# Designing a nanobody against an S1 RNA-binding domain

The target is an S1 RNA-binding domain-containing protein from Kordia.

Target sequence: MIRNINSWNTLKKELHIGEIISGKVFKIEPHGIYIDINKKFYGIVLAPYISKNRITVENYPKIGEIVTGLIIHFSEEIDQKNIEFNYVVVSMKDYISKSESSI

Starting nanobody, numbered sequentially along its chain: QVQLVESGGGLVQAGGSLRLSCTASGYTSNFPFMAWYRQAPGKERELVAAISLSMFTAYADSVKGRFTISRDNTKNTVSLQMDSLKPEDTAVYYCNASLVRESPRDSQSFWGQGTQVTVSS

Co-folded model of the target and the binder:
Amino acid sequence: MIRNINSWNTLKKELHIGEIISGKVFKIEPHGIYIDINKKFYGIVLAPYISKNRITVENYPKIGEIVTGLIIHFSEEIDQKNIEFNYVVVSMKDYISKSESSI
Amino acid sequence: QVQLVESGGGLVQAGGSLRLSCTASGYTSNFPFMAWYRQAPGKERELVAAISLSMFTAYADSVKGRFTISRDNTKNTVSLQMDSLKPEDTAVYYCNASLVRESPRDSQSFWGQGTQVTVSS
Repeated sequence: MIRNINSWNTLKKELHIGEIISGKVFKIEPHGIYIDINKKFYGIVLAPYISKNRITVENYPKIGEIVTGLIIHFSEEIDQKNIEFNYVVVSMKDYISKSESSI
Repeated sequence: QVQLVESGGGLVQAGGSLRLSCTASGYTSNFPFMAWYRQAPGKERELVAAISLSMFTAYADSVKGRFTISRDNTKNTVSLQMDSLKPEDTAVYYCNASLVRESPRDSQSFWGQGTQVTVSS
């Protein structure tokens, strides 16, 4: 627990909201995809942030695929047993929109 | 044994409101994610809204501004307030609760049996 909070604070100093980040998909759930961002904490792209269009689980990015998105939130999650499971929230949808506006 | 029970579905005229509720039992801690999904006839199940334990929310674009997800972590209850309902919102609505294990590969997801929402034009 203490070790994880120090690593988490270090990650939040290195990464920023709005920053572009890429990650490899390692788990697919109905609520979204989990990505390995090569940090001590993983990223999640929640389903509404995968695409601006309606999308179903069968059309989510596949295990092993590299995806790119914007960091939109740092989730600090503590359950009633005081177990921490922090992660970075990433939006592919917002990245696509930003890229289109810049060109 | 985790069980999810939905309530609040029904028949409503377009422009009306409904509030769905779902209570999870059989787990002694909080669920990292709780969510509402829907499936219309002939379509695939889609996420409507999700809420994290720390109250971070995400909404499908089709419901943003009309639907509000909320949760009560002391009761393991998730609710969906549905306002300005449209015929295209007609679907079976499913509650979902997700566990995050130390390894994400071991994560587990639980589903309710669904509650019908029918919006007449």

All structures and binding effects here are computed predictions, not laboratory measurements.

## Round 1

In the binder's CDR2, Ser52 hydrogen-bonds to target Glu77. Is Ser52 to Pro a predicted gain, loss or neutral change for binding?

Result: A large loss. Proline only grazes target Glu77 and Tyr87. It has no hydroxyl to donate the bond and may also distort the loop.

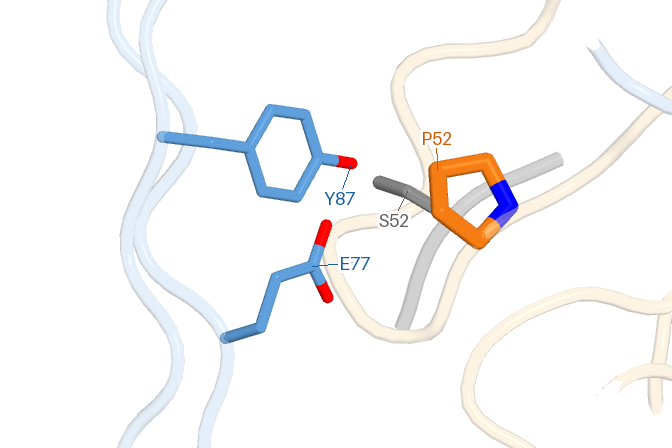
Ser52 to Pro, with the old side chain gray, the new one orange, and target Glu77 and Tyr87 blue. Here and below, any dashes link polar atoms that lie close in one sampled model; the description keeps to bonds found in a majority of the models.

## Round 2

CDR1's Thr28 brushes target Gln80. Is the Thr28 to His variant predicted to bind less well than the current lead, the starting design?

Result: No, about as well. Histidine's backbone hydrogen-bonds to Gln80, while binder Arg105 loses its backbone bond to target Lys27. The substitution is not kept.

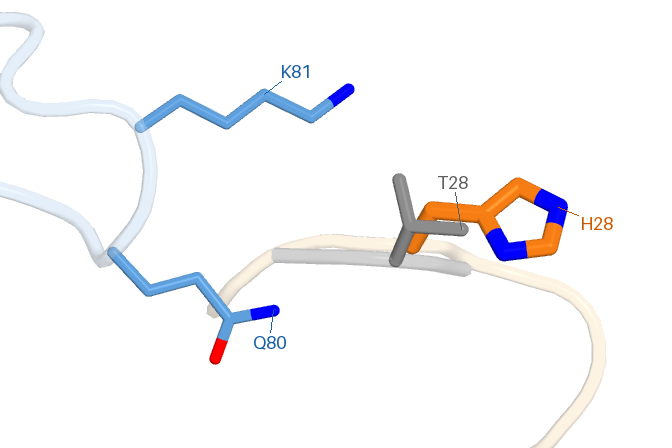
Thr28 to His, with target Gln80 and Lys81.

## Round 3

CDR1's Ser29 lightly touches target Asp79 and Gln80. With Ser29 to Tyr, would the modelled complex be more or less stable?

Result: About equally stable, so serine stays. The ring rests against target Gln80 and Lys81, flexible polar residues that probably offer little burial.

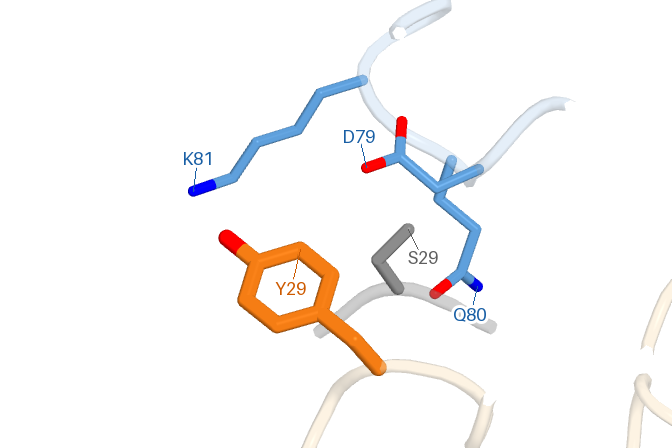
Ser29 to Tyr, with target Asp79, Gln80 and Lys81.

## Round 4

Ser29 skims target Asp79 and Gln80, while CDR2's Ala58 packs against target Leu46, Pro48 and Tyr49. Claim: Ser29 to Gly with Ala58 to Ile improves predicted binding. Agree or disagree?

Result: Disagree; it is far worse, and no reliable pose emerges. Isoleucine may overfill the space alanine occupies, or glycine may loosen CDR1.

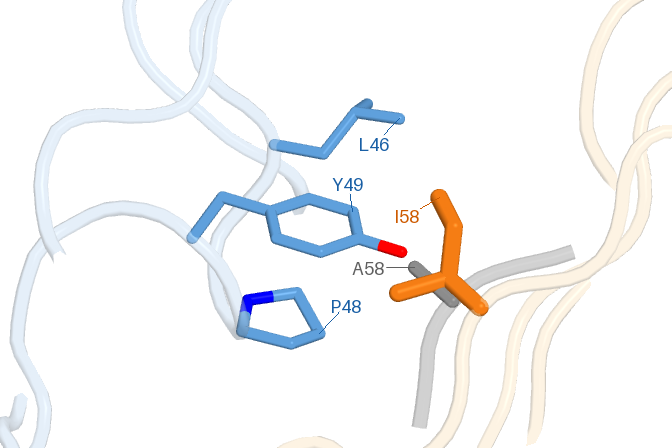
Ala58 to Ile, with target Leu46, Pro48 and Tyr49.

## Round 5

CDR2's Ser54 hydrogen-bonds to target Glu77. CDR3's Pro104 lies against target Phe26, Tyr34 and Tyr42, its backbone bonding to Lys27. Label Ser54 to Thr with Pro104 to Lys as a predicted gain, loss or neutral change.

Result: A large loss. Threonine keeps the Glu77 bonds, but lysine only grazes target Lys27. Losing proline's fit against the aromatic rings is the likelier cause, though neither substitution is tested alone.

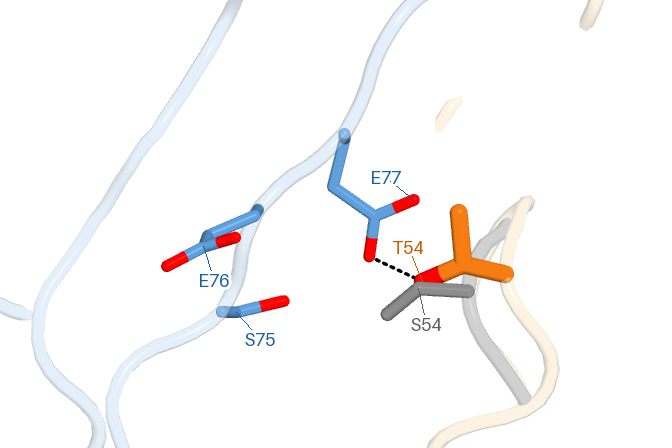
Ser54 to Thr, with target Ser75, Glu76 and Glu77.

## Round 6

CDR1's Asn30 rests on target Gln80, and CDR2's Phe56 on target Leu46, Tyr49, His73 and Val89. Does Asn30 to Tyr with Phe56 to Thr weaken predicted binding?

Result: Yes, greatly. Tyr30 finds no lasting contact, and Thr56 scarcely reaches Leu46 and His73. Threonine is probably too small for this largely hydrophobic patch, although either change could contribute.

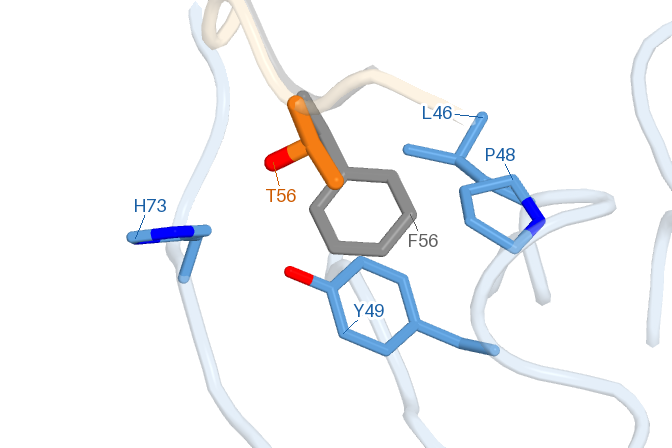
Phe56 to Thr, with target Leu46, Pro48, Tyr49 and His73, the old binder overlaid on the new pose.

## Round 7

Thr28 brushes target Gln80, and CDR2's Tyr59 brushes target Pro48. Would Thr28 to Tyr with Tyr59 to Leu make the modelled complex more or less stable?

Result: About equally stable, and neither is kept. Tyr28 skims target Gln80 and Lys81, and Leu59 skims Pro48, suggesting that both positions are peripheral.

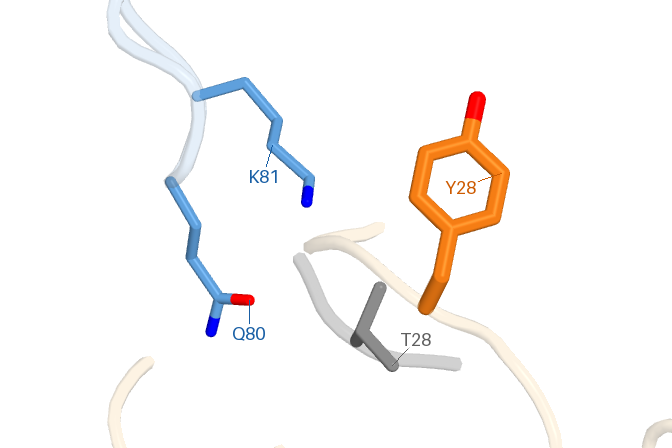
Thr28 to Tyr, with target Gln80 and Lys81.

## Round 8

Ser52 hydrogen-bonds to target Glu77. Claim: Ser52 to Asp gives a better predicted binder than the current lead. Agree or disagree?

Result: Disagree; it is worse. Aspartate bonds to target Ser75 and Tyr87 instead, and binder Ser54 also loses its bonds to Glu77. Like proline, aspartate cannot replace serine's donor, and its charge probably repels the glutamate.

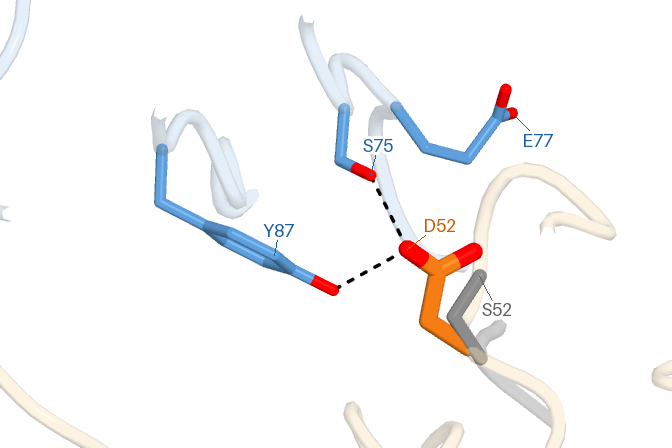
Ser52 to Asp, with target Ser75, Glu77 and Tyr87.

## Round 9

CDR2's Leu53 packs against target Asp79 and Phe85, its backbone bonding to Glu77. CDR3's Arg105 makes a backbone bond to target Lys27. Is Leu53 to Ala with Arg105 to Tyr a predicted gain, loss or neutral change?

Result: A loss. Ala53 hardly touches Glu77, and Tyr105 has no steady partner. The Lys27 bond also disappears in neutral variants, so leucine's lost contacts are the stronger suspect, though unproven.

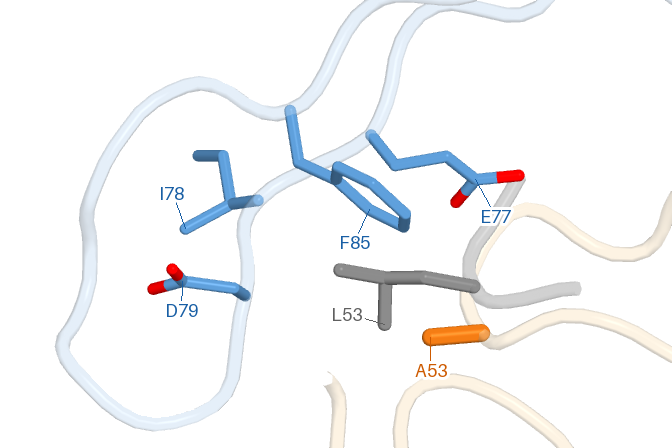
Leu53 to Ala, with target Glu77, Ile78, Asp79 and Phe85.

## Round 10

CDR1's Pro32 sits against target Phe85. Is the Pro32 to Arg variant predicted to bind less well than the current lead?

Result: No, better, and it becomes the current lead. Arginine keeps the Phe85 contact and hydrogen-bonds to target Tyr42, while binder Leu53 and Ser54 now pack against target Glu77. Its long, positive side chain plausibly suits an aromatic surface bordered by acidic residues.

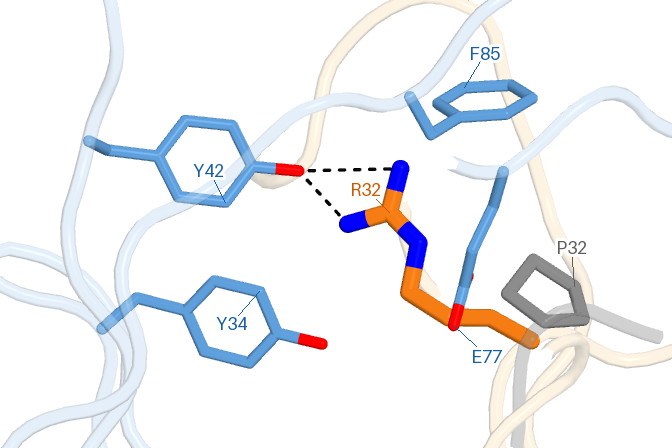
Pro32 to Arg, with target Tyr34, Tyr42, Glu77 and Phe85.

## Round 11

CDR3's Ser107 lightly touches target Lys27 and Glu29. With Ser107 to Asn, would the modelled complex be more or less stable?

Result: About equally stable, so serine stays. Asparagine grazes the same residues and target Tyr34, apparently too lightly to matter.

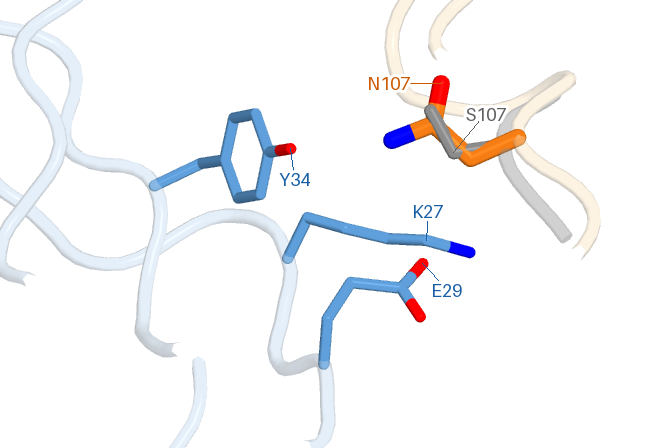
Ser107 to Asn, with target Lys27, Glu29 and Tyr34.

## Round 12

In CDR3, Ser98 hydrogen-bonds to target His31, and Val100 just reaches target Phe85. Claim: Ser98 to Val with Val100 to Ile improves predicted binding. Agree or disagree?

Result: Agree; the pair joins Arg32 in the current lead. Val98 packs against His31, and Ile100 against target Tyr34 and Phe85, although Arg32 loses its bond to target Tyr42. Fuller nonpolar contact with these rings probably helps, but the credit cannot be divided.

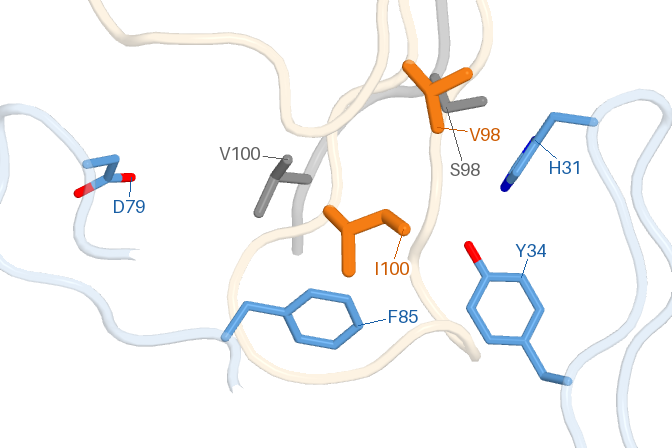
Ser98 to Val and Val100 to Ile, with target His31, Tyr34, Asp79 and Phe85.

## Round 13

CDR1's Tyr27 and Thr28 graze target Lys81 and Gln80, respectively. Label Tyr27 to Phe with Thr28 to Val as a predicted gain, loss or neutral change.

Result: Neutral, and neither is kept. Phe27 has no lasting contact, and Val28 still skims Gln80. The two lost hydroxyls seem dispensable.

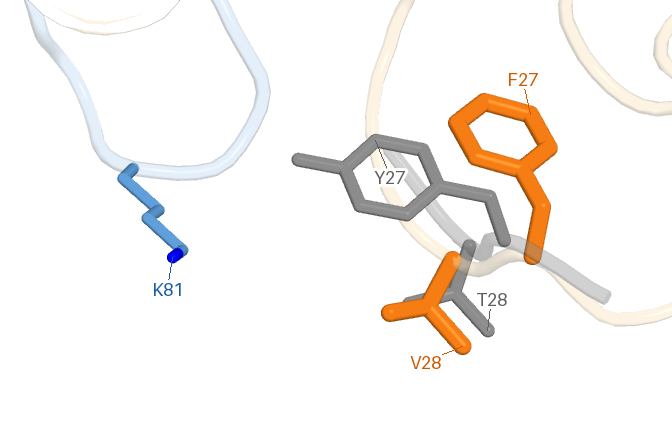
Tyr27 to Phe and Thr28 to Val, with target Lys81.

## Round 14

In the current lead, Ser29 hydrogen-bonds to target Asp79 and rests on Lys81, while Ser107 bonds to target Glu29. Does Ser29 to Tyr with Ser107 to Thr weaken predicted binding?

Result: No, it is about the same, and both serines stay. Tyr29 lies against target Gln80 and Lys81, and Thr107 against Glu29. This packing may offset the lost bonds, or those bonds may be worth little.

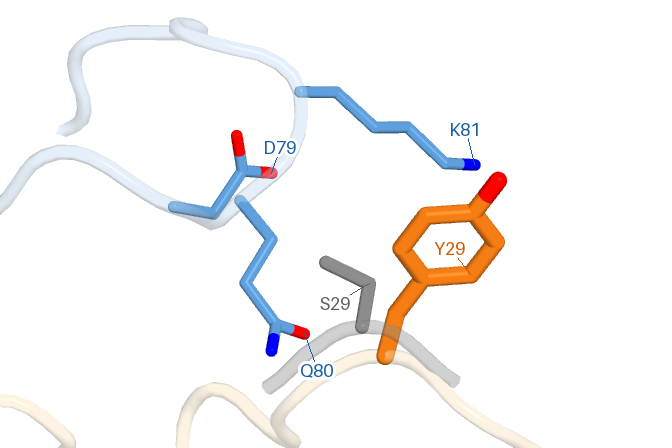
Ser29 to Tyr, with target Asp79, Gln80 and Lys81.

## Round 15

Ser52 and Ser107 hydrogen-bond to target Glu77 and Glu29, respectively. Would Ser52 to Arg with Ser107 to Arg make the modelled complex more or less stable?

Result: Far less stable, with no dependable pose despite the complementary charges. Position 52 has already proved sensitive and may lack room for arginine, but Arg107 could share the blame.

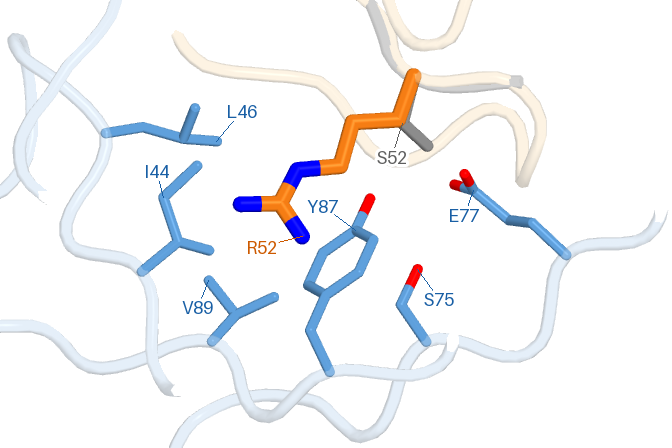
Ser52 to Arg, with target Ile44, Leu46, Ser75, Glu77, Tyr87 and Val89, the variant overlaid on the earlier design's pose.

## Round 16

Asn30 now packs against target Asp79 and Gln80 and bonds to the latter's backbone. Claim: Asn30 to Ser improves predicted binding. Agree or disagree?

Result: Disagree; it is about equal, so asparagine stays. Serine only brushes Gln80, suggesting that the lost contacts contribute little.

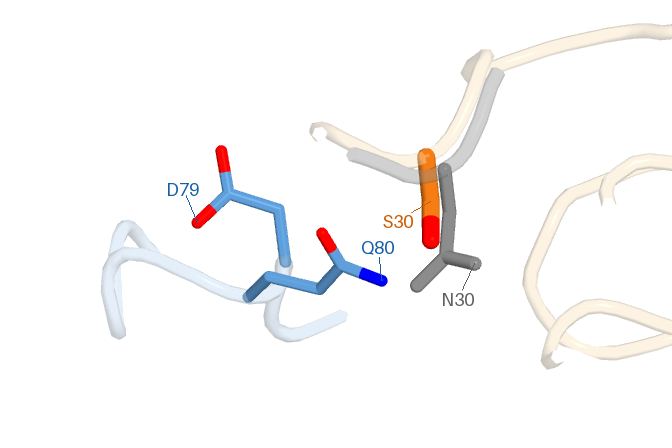
Asn30 to Ser, with target Asp79 and Gln80.

## What the target wants

The best design comes from round 12 and carries Pro32 to Arg, Ser98 to Val and Val100 to Ile. Its predicted binding is far better than the starting design's. In its confidently modelled interface, Arg32 forms a salt bridge with target Asp79 and bonds to target Ile83's backbone.

Final sequence: QVQLVESGGGLVQAGGSLRLSCTASGYTSNFRFMAWYRQAPGKERELVAAISLSMFTAYADSVKGRFTISRDNTKNTVSLQMDSLKPEDTAVYYCNAVLIRESPRDSQSFWGQGTQVTVSS

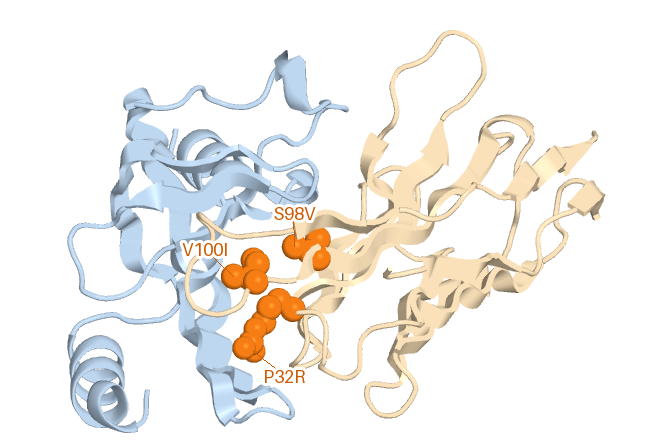
The final complex, with the target pale blue, the binder pale orange and the substituted side chains as orange spheres.

The predictions favor nonpolar side chains against the target's rings: binder Val98 on His31, Ile100 on Tyr34 and Phe85, and Pro104 on Phe26, Tyr34 and Tyr42. Around target Leu46, they favor keeping aromatic Phe56 and small Ala58, though these positions, like 104, change only in pairs. Binder Phe33 also packs there, and framework Glu46 and Asp61 form salt bridges with target Arg54 and Lys93, all untested.

Near the target's acidic Glu77 and Asp79, the predictions favor arginine at binder position 32, a small, neutral hydrogen-bond donor at 52, and probably leucine's bulk at 53. They argue against proline, aspartate and probably arginine at 52, and caution against shrinking 53 or 56, enlarging 58 or replacing Pro104. Binder positions 27 to 30, 59 and 107 tolerate some substitutions but yield no predicted gain.